# Substitutions in a minibinder designed against Lsha_0878

The target was the UPF0250 protein Lsha_0878 from Legionellaceae.

Target sequence: MTQTTLIEFPCDFPVKIIGTNSDAFFNDIKAIIDKHFPDFNYENLSQKPSEKNNYLAITATVPVNSKEMLDSFYRDLTKNPDVKMVL

Starting binder sequence: MESLEELAKKLKEAKSEKEAYKVMRKILIKIEKILKKNDKAEFAGPVEGYADHHALYFSEERKENLIKAVEFLKKEGLIN

Structure prediction before any mutation:
Amino acid sequence: MTQTTLIEFPCDFPVKIIGTNSDAFFNDIKAIIDKHFPDFNYENLSQKPSEKNNYLAITATVPVNSKEMLDSFYRDLTKNPDVKMVL
Amino acid sequence: MESLEELAKKLKEAKSEKEAYKVMRKILIKIEKILKKNDKAEFAGPVEGYADHHALYFSEERKENLIKAVEFLKKEGLIN
């Protein structure tokens, strides 16, 4: 059976990351973004703390040229222990 | 109404990106609602438009991420 991808590259892909609301979490996410997208425009990063401030949702809209680039980014995000979800 | 556990099983069994897309979209929408209801950091903007965009991306790692997300919610006592 022929495999097809539903996503077309290049594209701007919004990745949502949820973790504990801490400087460590934010700095870890920033470091991972900088590693994978060294020219990332931080106007494309948004964040929203939960109402009680225990959790932080980060949305990074990243410029991806390939499925492999996106897979690599998700892998690094997922292995970080401060990350609760990568959506 | 399908549960997140039923959807996670369907995602594990999906045989094409088209099948996975439909299931992933439903999973993303349900996760967003659970996160909002339980003060776990909600997303800005319409969840359904966002879910449509995210479900276009399929990989085995993405599949495992969503399954892990469902397991996390279960461990937190947030799904029935």

All structures and outcomes described here were computed, and none was measured in the laboratory.

## 1. F43P and E61T

The F43P/E61T mutant ranked higher than the starting binder and became the parent sequence. In a binder loop, F43 had lain against target K16, I18 and L87, whereas proline only grazed K16. In helix 4, E61T exchanged a salt bridge with target R75 for contact with target T78. Binder E32 also gained a salt bridge with target K16, which may have helped offset the lost contacts.

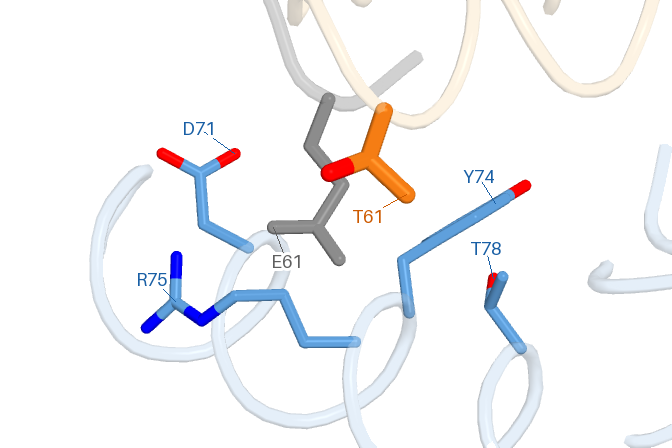
E61T near target D71, Y74, R75 and T78, with the old side chain gray, the new one orange and target residues blue. The close-ups each come from a single predicted structure, whose polar contacts are dashed; the discussion ignores those that don't recur across predictions.

## 2. E17F, E42I and H53M

Together, E17F, E42I and H53M were predicted to be neutral, and the parent sequence was kept. F17 in helix 2 and M53 in helix 3 firmed up marginal contacts, with target T4 and L6 and with target F13 and P14, respectively. Loop residue I42 reached target I18 but gave up a salt bridge with target K48 and a hydrogen bond to target K16. Nonpolar gains and polar losses may have cancelled.

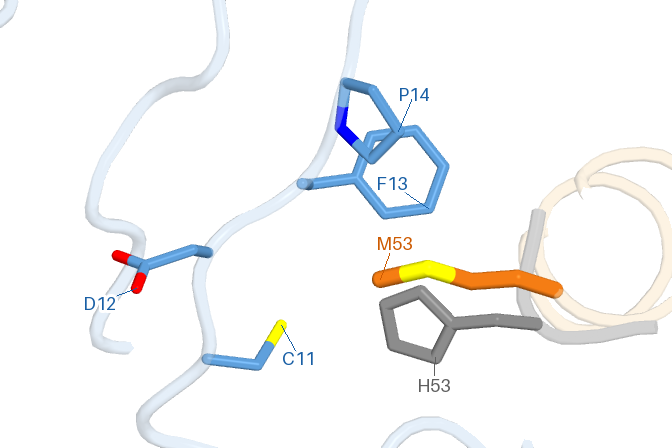
H53M beside target C11, D12, F13 and P14.

## 3. K40I and Y50F

The K40I/Y50F mutant ranked about level with the parent sequence and was not retained. Loop residue K40 had only brushed target K48, while isoleucine rested against the ring of target Y55. In helix 3, Y50F removed a hydroxyl and weakened contact with target P14, so one contact appeared to be traded for another.

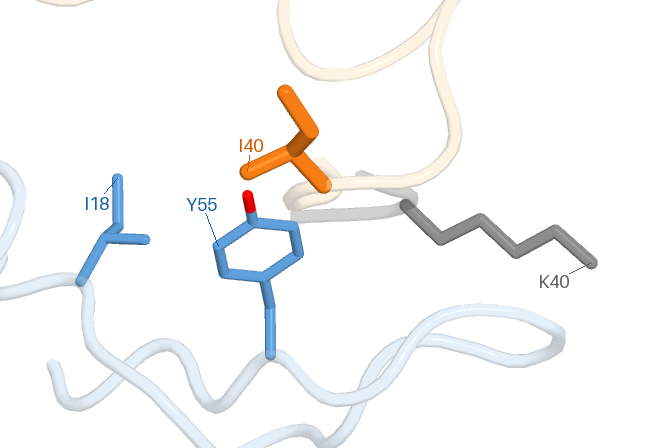
K40I with target I18 and Y55, the old binder superimposed on the new pose.

## 4. A41G, S59P and L66A

Combining A41G, S59P and L66A was predicted to be strongly deleterious. The three original residues had made only light contacts, yet the binder shifted on the target. G41 grazed target S50 and Y55, P59 met target D71, and A66 lost the slight contact with target L87. Glycine loosens a loop and proline restricts one, so altered backbone preferences may have contributed.

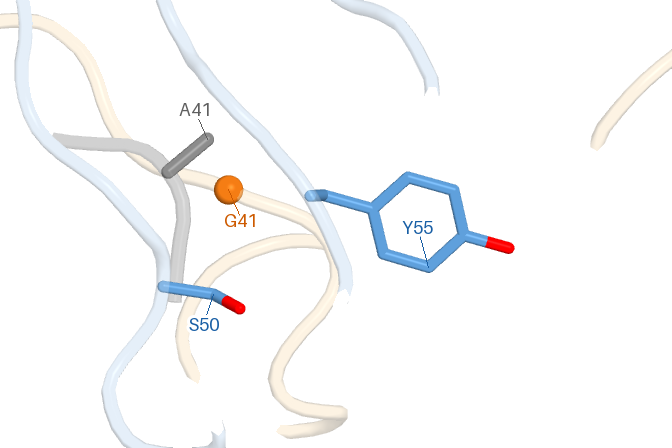
A41G near target S50 and Y55, with the old binder overlaid on the new pose.

## 5. R62Y and N65S

R62Y with N65S was favored by the calculation, and this mutant became the parent sequence. In helix 4, Y62 kept arginine's contact with target Y74 and also reached the target's terminal L87, hydrogen bonding to its backbone. S65 bonded to the backbone of target V86, replacing asparagine's bond to target T78. An aromatic ring and a small hydroxyl side chain plausibly fitted the target's final strand more closely.

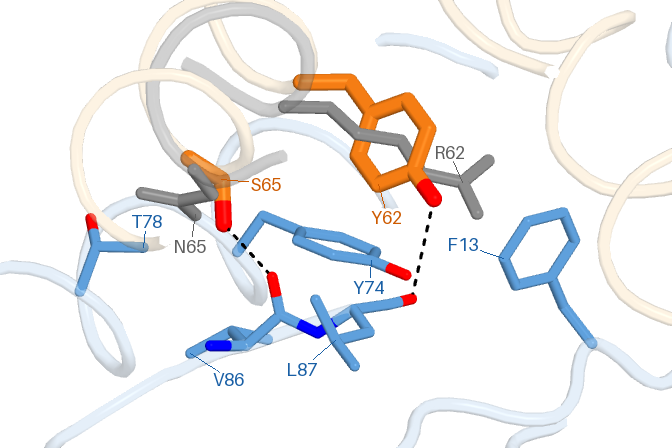
R62Y and N65S among target F13, Y74, T78, V86 and L87.

## 6. D39G and H54N

The D39G/H54N mutant ranked lower than the parent sequence. D39 had lain along target S50, E51 and K52, close to the like charge of E51, whereas glycine held only a backbone hydrogen bond with E51. In helix 3, N54 preserved histidine's contact with target F13 and its bond to the target P14 backbone, but fitted less closely against P14. Either substitution could have been responsible.

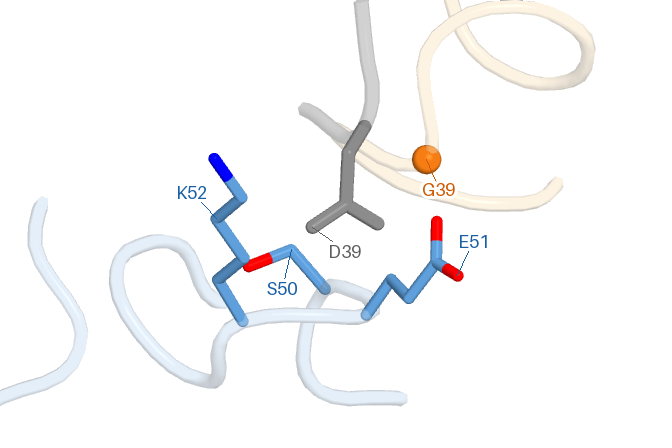
D39G alongside target S50, E51 and K52.

## 7. S59N and T61E

With S59N and T61E, the binder was much less likely to bind, by the model. N59 hydrogen bonded to target D71, as serine had. In the parent sequence, T61 had nestled against target D71, Y74 and R75 and bonded to R75, while glutamate engaged only R75, through a salt bridge. As in the first mutant, threonine accompanied the higher rank, suggesting that a compact fit mattered more than charge pairing.

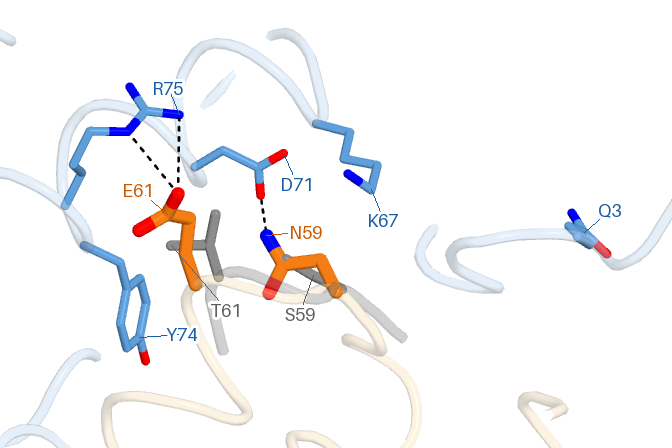
T61E and S59N with target Q3, K67, D71, Y74 and R75.

## 8. L56V and T61N

The calculation disfavored L56V with T61N. At the end of helix 3, L56 had contacted target L6 and I7 and made backbone hydrogen bonds to target T5 and L6; the shorter valine kept only the L6 contact. N61 touched target R75 and bonded to the target D71 backbone but lost target Y74. Binder F58 also released target Q3 and T5, so a looser hold on the target's N-terminal segment may have contributed.

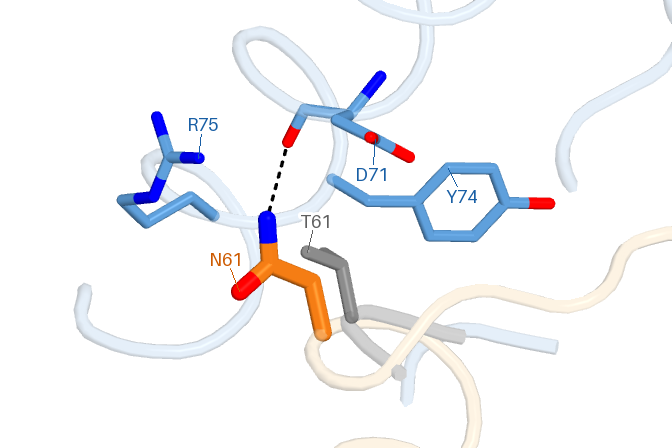
T61N near target D71, Y74 and R75.

## 9. D39G, K40I and Y50F

The D39G/K40I/Y50F mutant was predicted to be beneficial and became the parent sequence. G39 removed a negative charge near target E51 while bonding to its backbone. I40 stayed against target Y55 without lysine's hydrogen bond, and binder F72 and E76 also engaged that tyrosine. F50 kept target L87 but lost target P14 and the bonds to the target K16 and L87 backbones. None of these substitutions had helped in its earlier combination, so their value apparently depended on context.

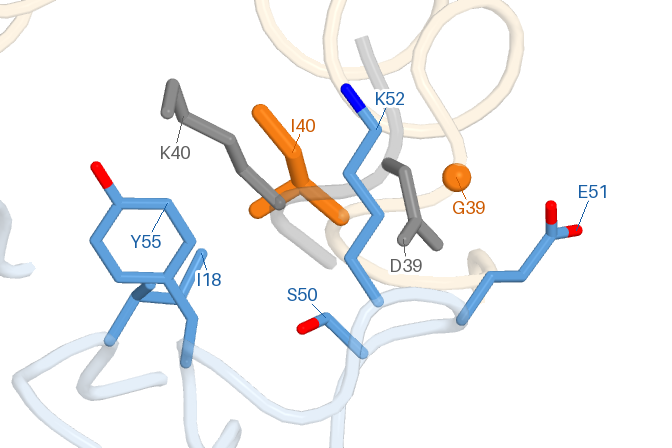
D39G and K40I with target I18, S50, E51, K52 and Y55.

## 10. I40F, F58Y and E60D

The mutant carrying I40F, F58Y and E60D ranked lower. F40 added target I18 to the Y55 contact. In the loop before helix 4, Y58 kept its hold on target T5 but lost target Q3, which D60 now hydrogen bonded in place of glutamate's faint touch. Binder L28 separated from target L87, but the contacts offered no clear explanation for the decline.

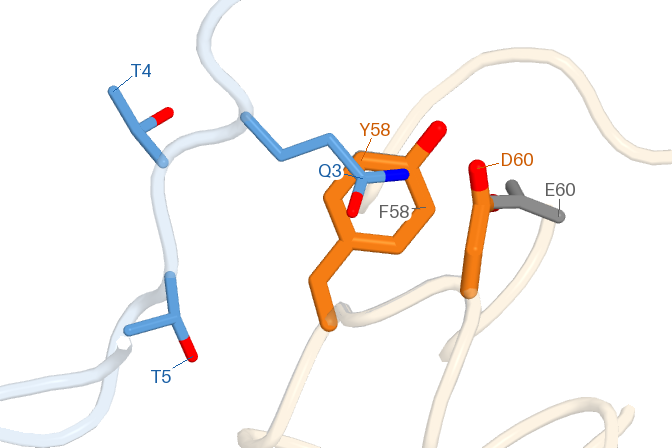
F58Y and E60D beside target Q3, T4 and T5.

## 11. E17N, L66I and A69M

E17N, L66I and A69M were jointly predicted to be deleterious. N17 lost glutamate's contact with target L6, and I66 lost leucine's light contact with target V86 and L87. In helix 4, M69 extended beyond alanine's partner, target M85, to V86 and L87. Binder L28 and I31 both lost L87, suggesting that the larger side chain crowded an occupied site.

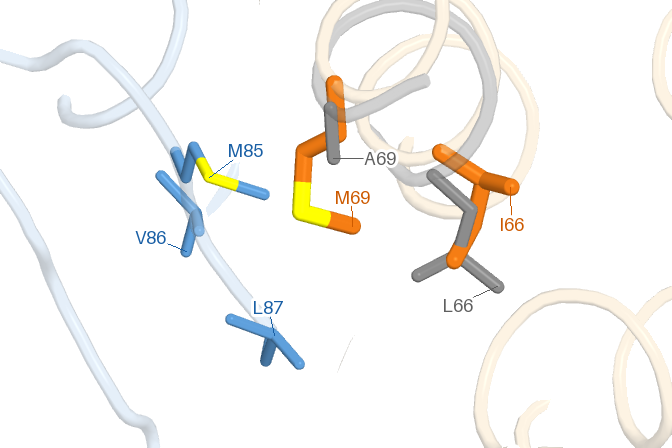
A69M and L66I near target M85, V86 and L87.

## 12. Y62K and S65Q

The Y62K/S65Q mutant was strongly disfavored by the calculation. K62 still touched target Y74 but, unlike tyrosine, missed target L87. Q65 lay against target T78 and V86 without serine's hydrogen bond to the V86 backbone. Binder F50 also lost L87. These two long, flexible side chains probably secured the target's final strand less well.

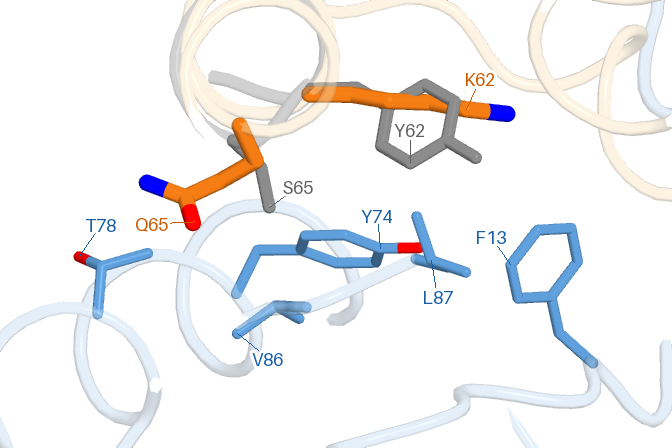
S65Q and Y62K among target F13, Y74, T78, V86 and L87.

## 13. Y57F, F58E and E60N

Y57F, F58E and E60N together made binding less likely, by the model. Loop residue F57 kept target F13, L70 and Y74 and added I7, but lacked the hydroxyl for tyrosine's hydrogen bonds to target D71. E58 gave up phenylalanine's contacts with target Q3 and T5, including a backbone bond, and only skimmed the surface. N60 made no lasting contact. The lost hydrogen bonds and aromatic contact were plausible causes.

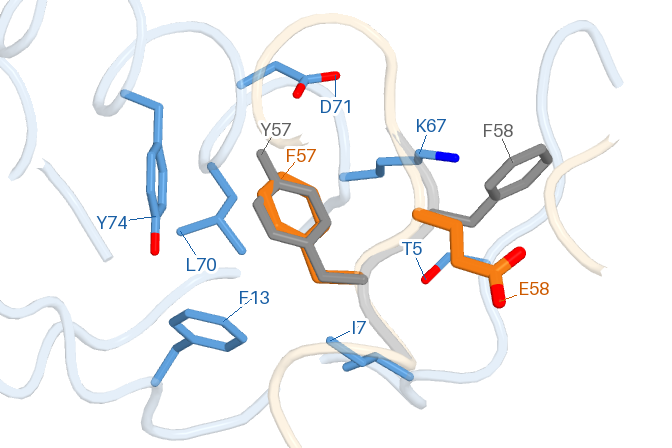
Y57F and F58E with target T5, I7, F13, K67, L70, D71 and Y74.

## 14. F50W and E60L

The F50W/E60L mutant ranked below the parent sequence. The bulkier W50 lay against target P14 and K16 instead of L87, and binder L28 lost L87 as well. L60 did not keep glutamate's slight contact with target Q3. Reduced coverage of the terminal leucine may have contributed.

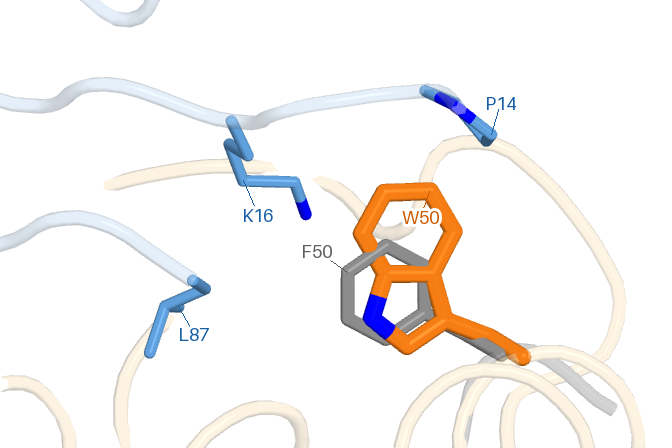
F50W near target P14, K16 and L87.

## 15. S3T, E17D and Y62R

The combination of S3T, E17D and Y62R was predicted to be deleterious. Binder position 3 made no persistent contact with either side chain. D17 kept target L6 and added hydrogen bonds to target T5 and the L6 backbone. R62 retained target Y74 and bonded to the L87 backbone, but lacked tyrosine's nonpolar contact with L87. Binder F50 lost L87 and S65 lost its bond to target V86, so polar gains apparently did not compensate.

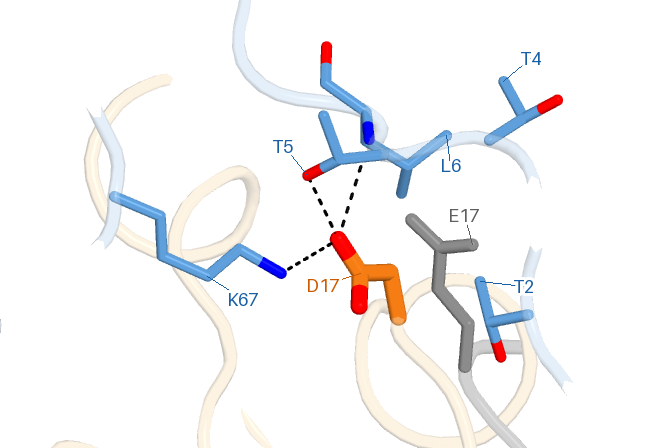
E17D with target T2, T4, T5, L6 and K67.

## 16. F50Y, H54N and L56K

The F50Y/H54N/L56K mutant was predicted to be neutral and was not adopted. Y50 traded nonpolar contact with target L87 for a bond to its backbone and contact with target P14. N54 again kept target F13 and the P14 backbone bond. K56 preserved leucine's contacts and backbone bonds and added a bond with target I7, suggesting that lysine's long aliphatic stem could stand in for leucine.

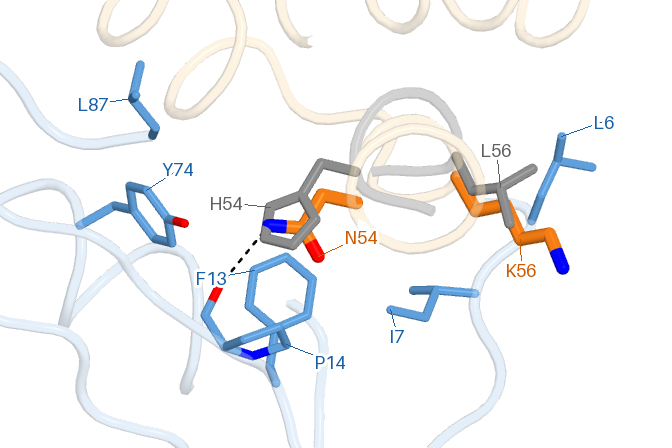
L56K and H54N with target L6, I7, F13, P14, Y74 and L87.

## What the predictions favored

The best design was mutant 9, which carried D39G, K40I, F43P, Y50F, E61T, R62Y and N65S. It ranked far above the starting binder, and its interface was predicted with confidence.

Final binder sequence: MESLEELAKKLKEAKSEKEAYKVMRKILIKIEKILKKNGIAEPAGPVEGFADHHALYFSETYKESLIKAVEFLKKEGLIN

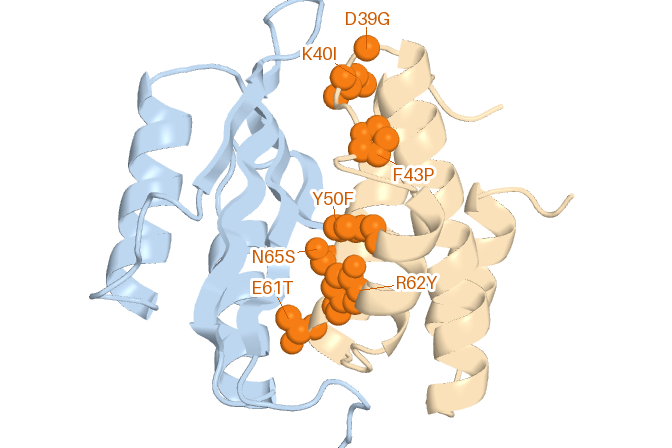
The final complex, with the target pale blue, the binder pale orange and side chains that differ from the start as orange spheres.

Every mutant contained several substitutions, so preferences at single positions remained inferences. The predictions favored nonpolar cover for the target's final strand: binder L28, I31, F50 and Y62 around L87, and binder L35, A69, F72 and L73 around M85. In helix 4, they favored a compact threonine at 61 against target D71, Y74 and R75, an aromatic ring at 62, and a small serine at 65 bonded to the target V86 backbone.

Binder Y57 and S59 supplied hydroxyls to target D71, and H54 bonded to the target P14 backbone. The target's N-terminal segment appeared to suit an aromatic residue at binder position 58 and leucine or lysine at 56, both making backbone hydrogen bonds. Glycine at 39 near target E51 and isoleucine at 40 against target Y55 were favored only when combined with each other and F50.

The largest predicted losses came in mutants with proline or asparagine at 59, glutamate at 61, or lysine at 62 paired with glutamine at 65. Mutants with tryptophan at 50, valine at 56, arginine at 62, methionine at 69, or Y57F with F58E were also disfavored. Added bulk or a new salt bridge did not reliably raise the rank; the predictions favored side chains that fitted while preserving their neighbors' contacts.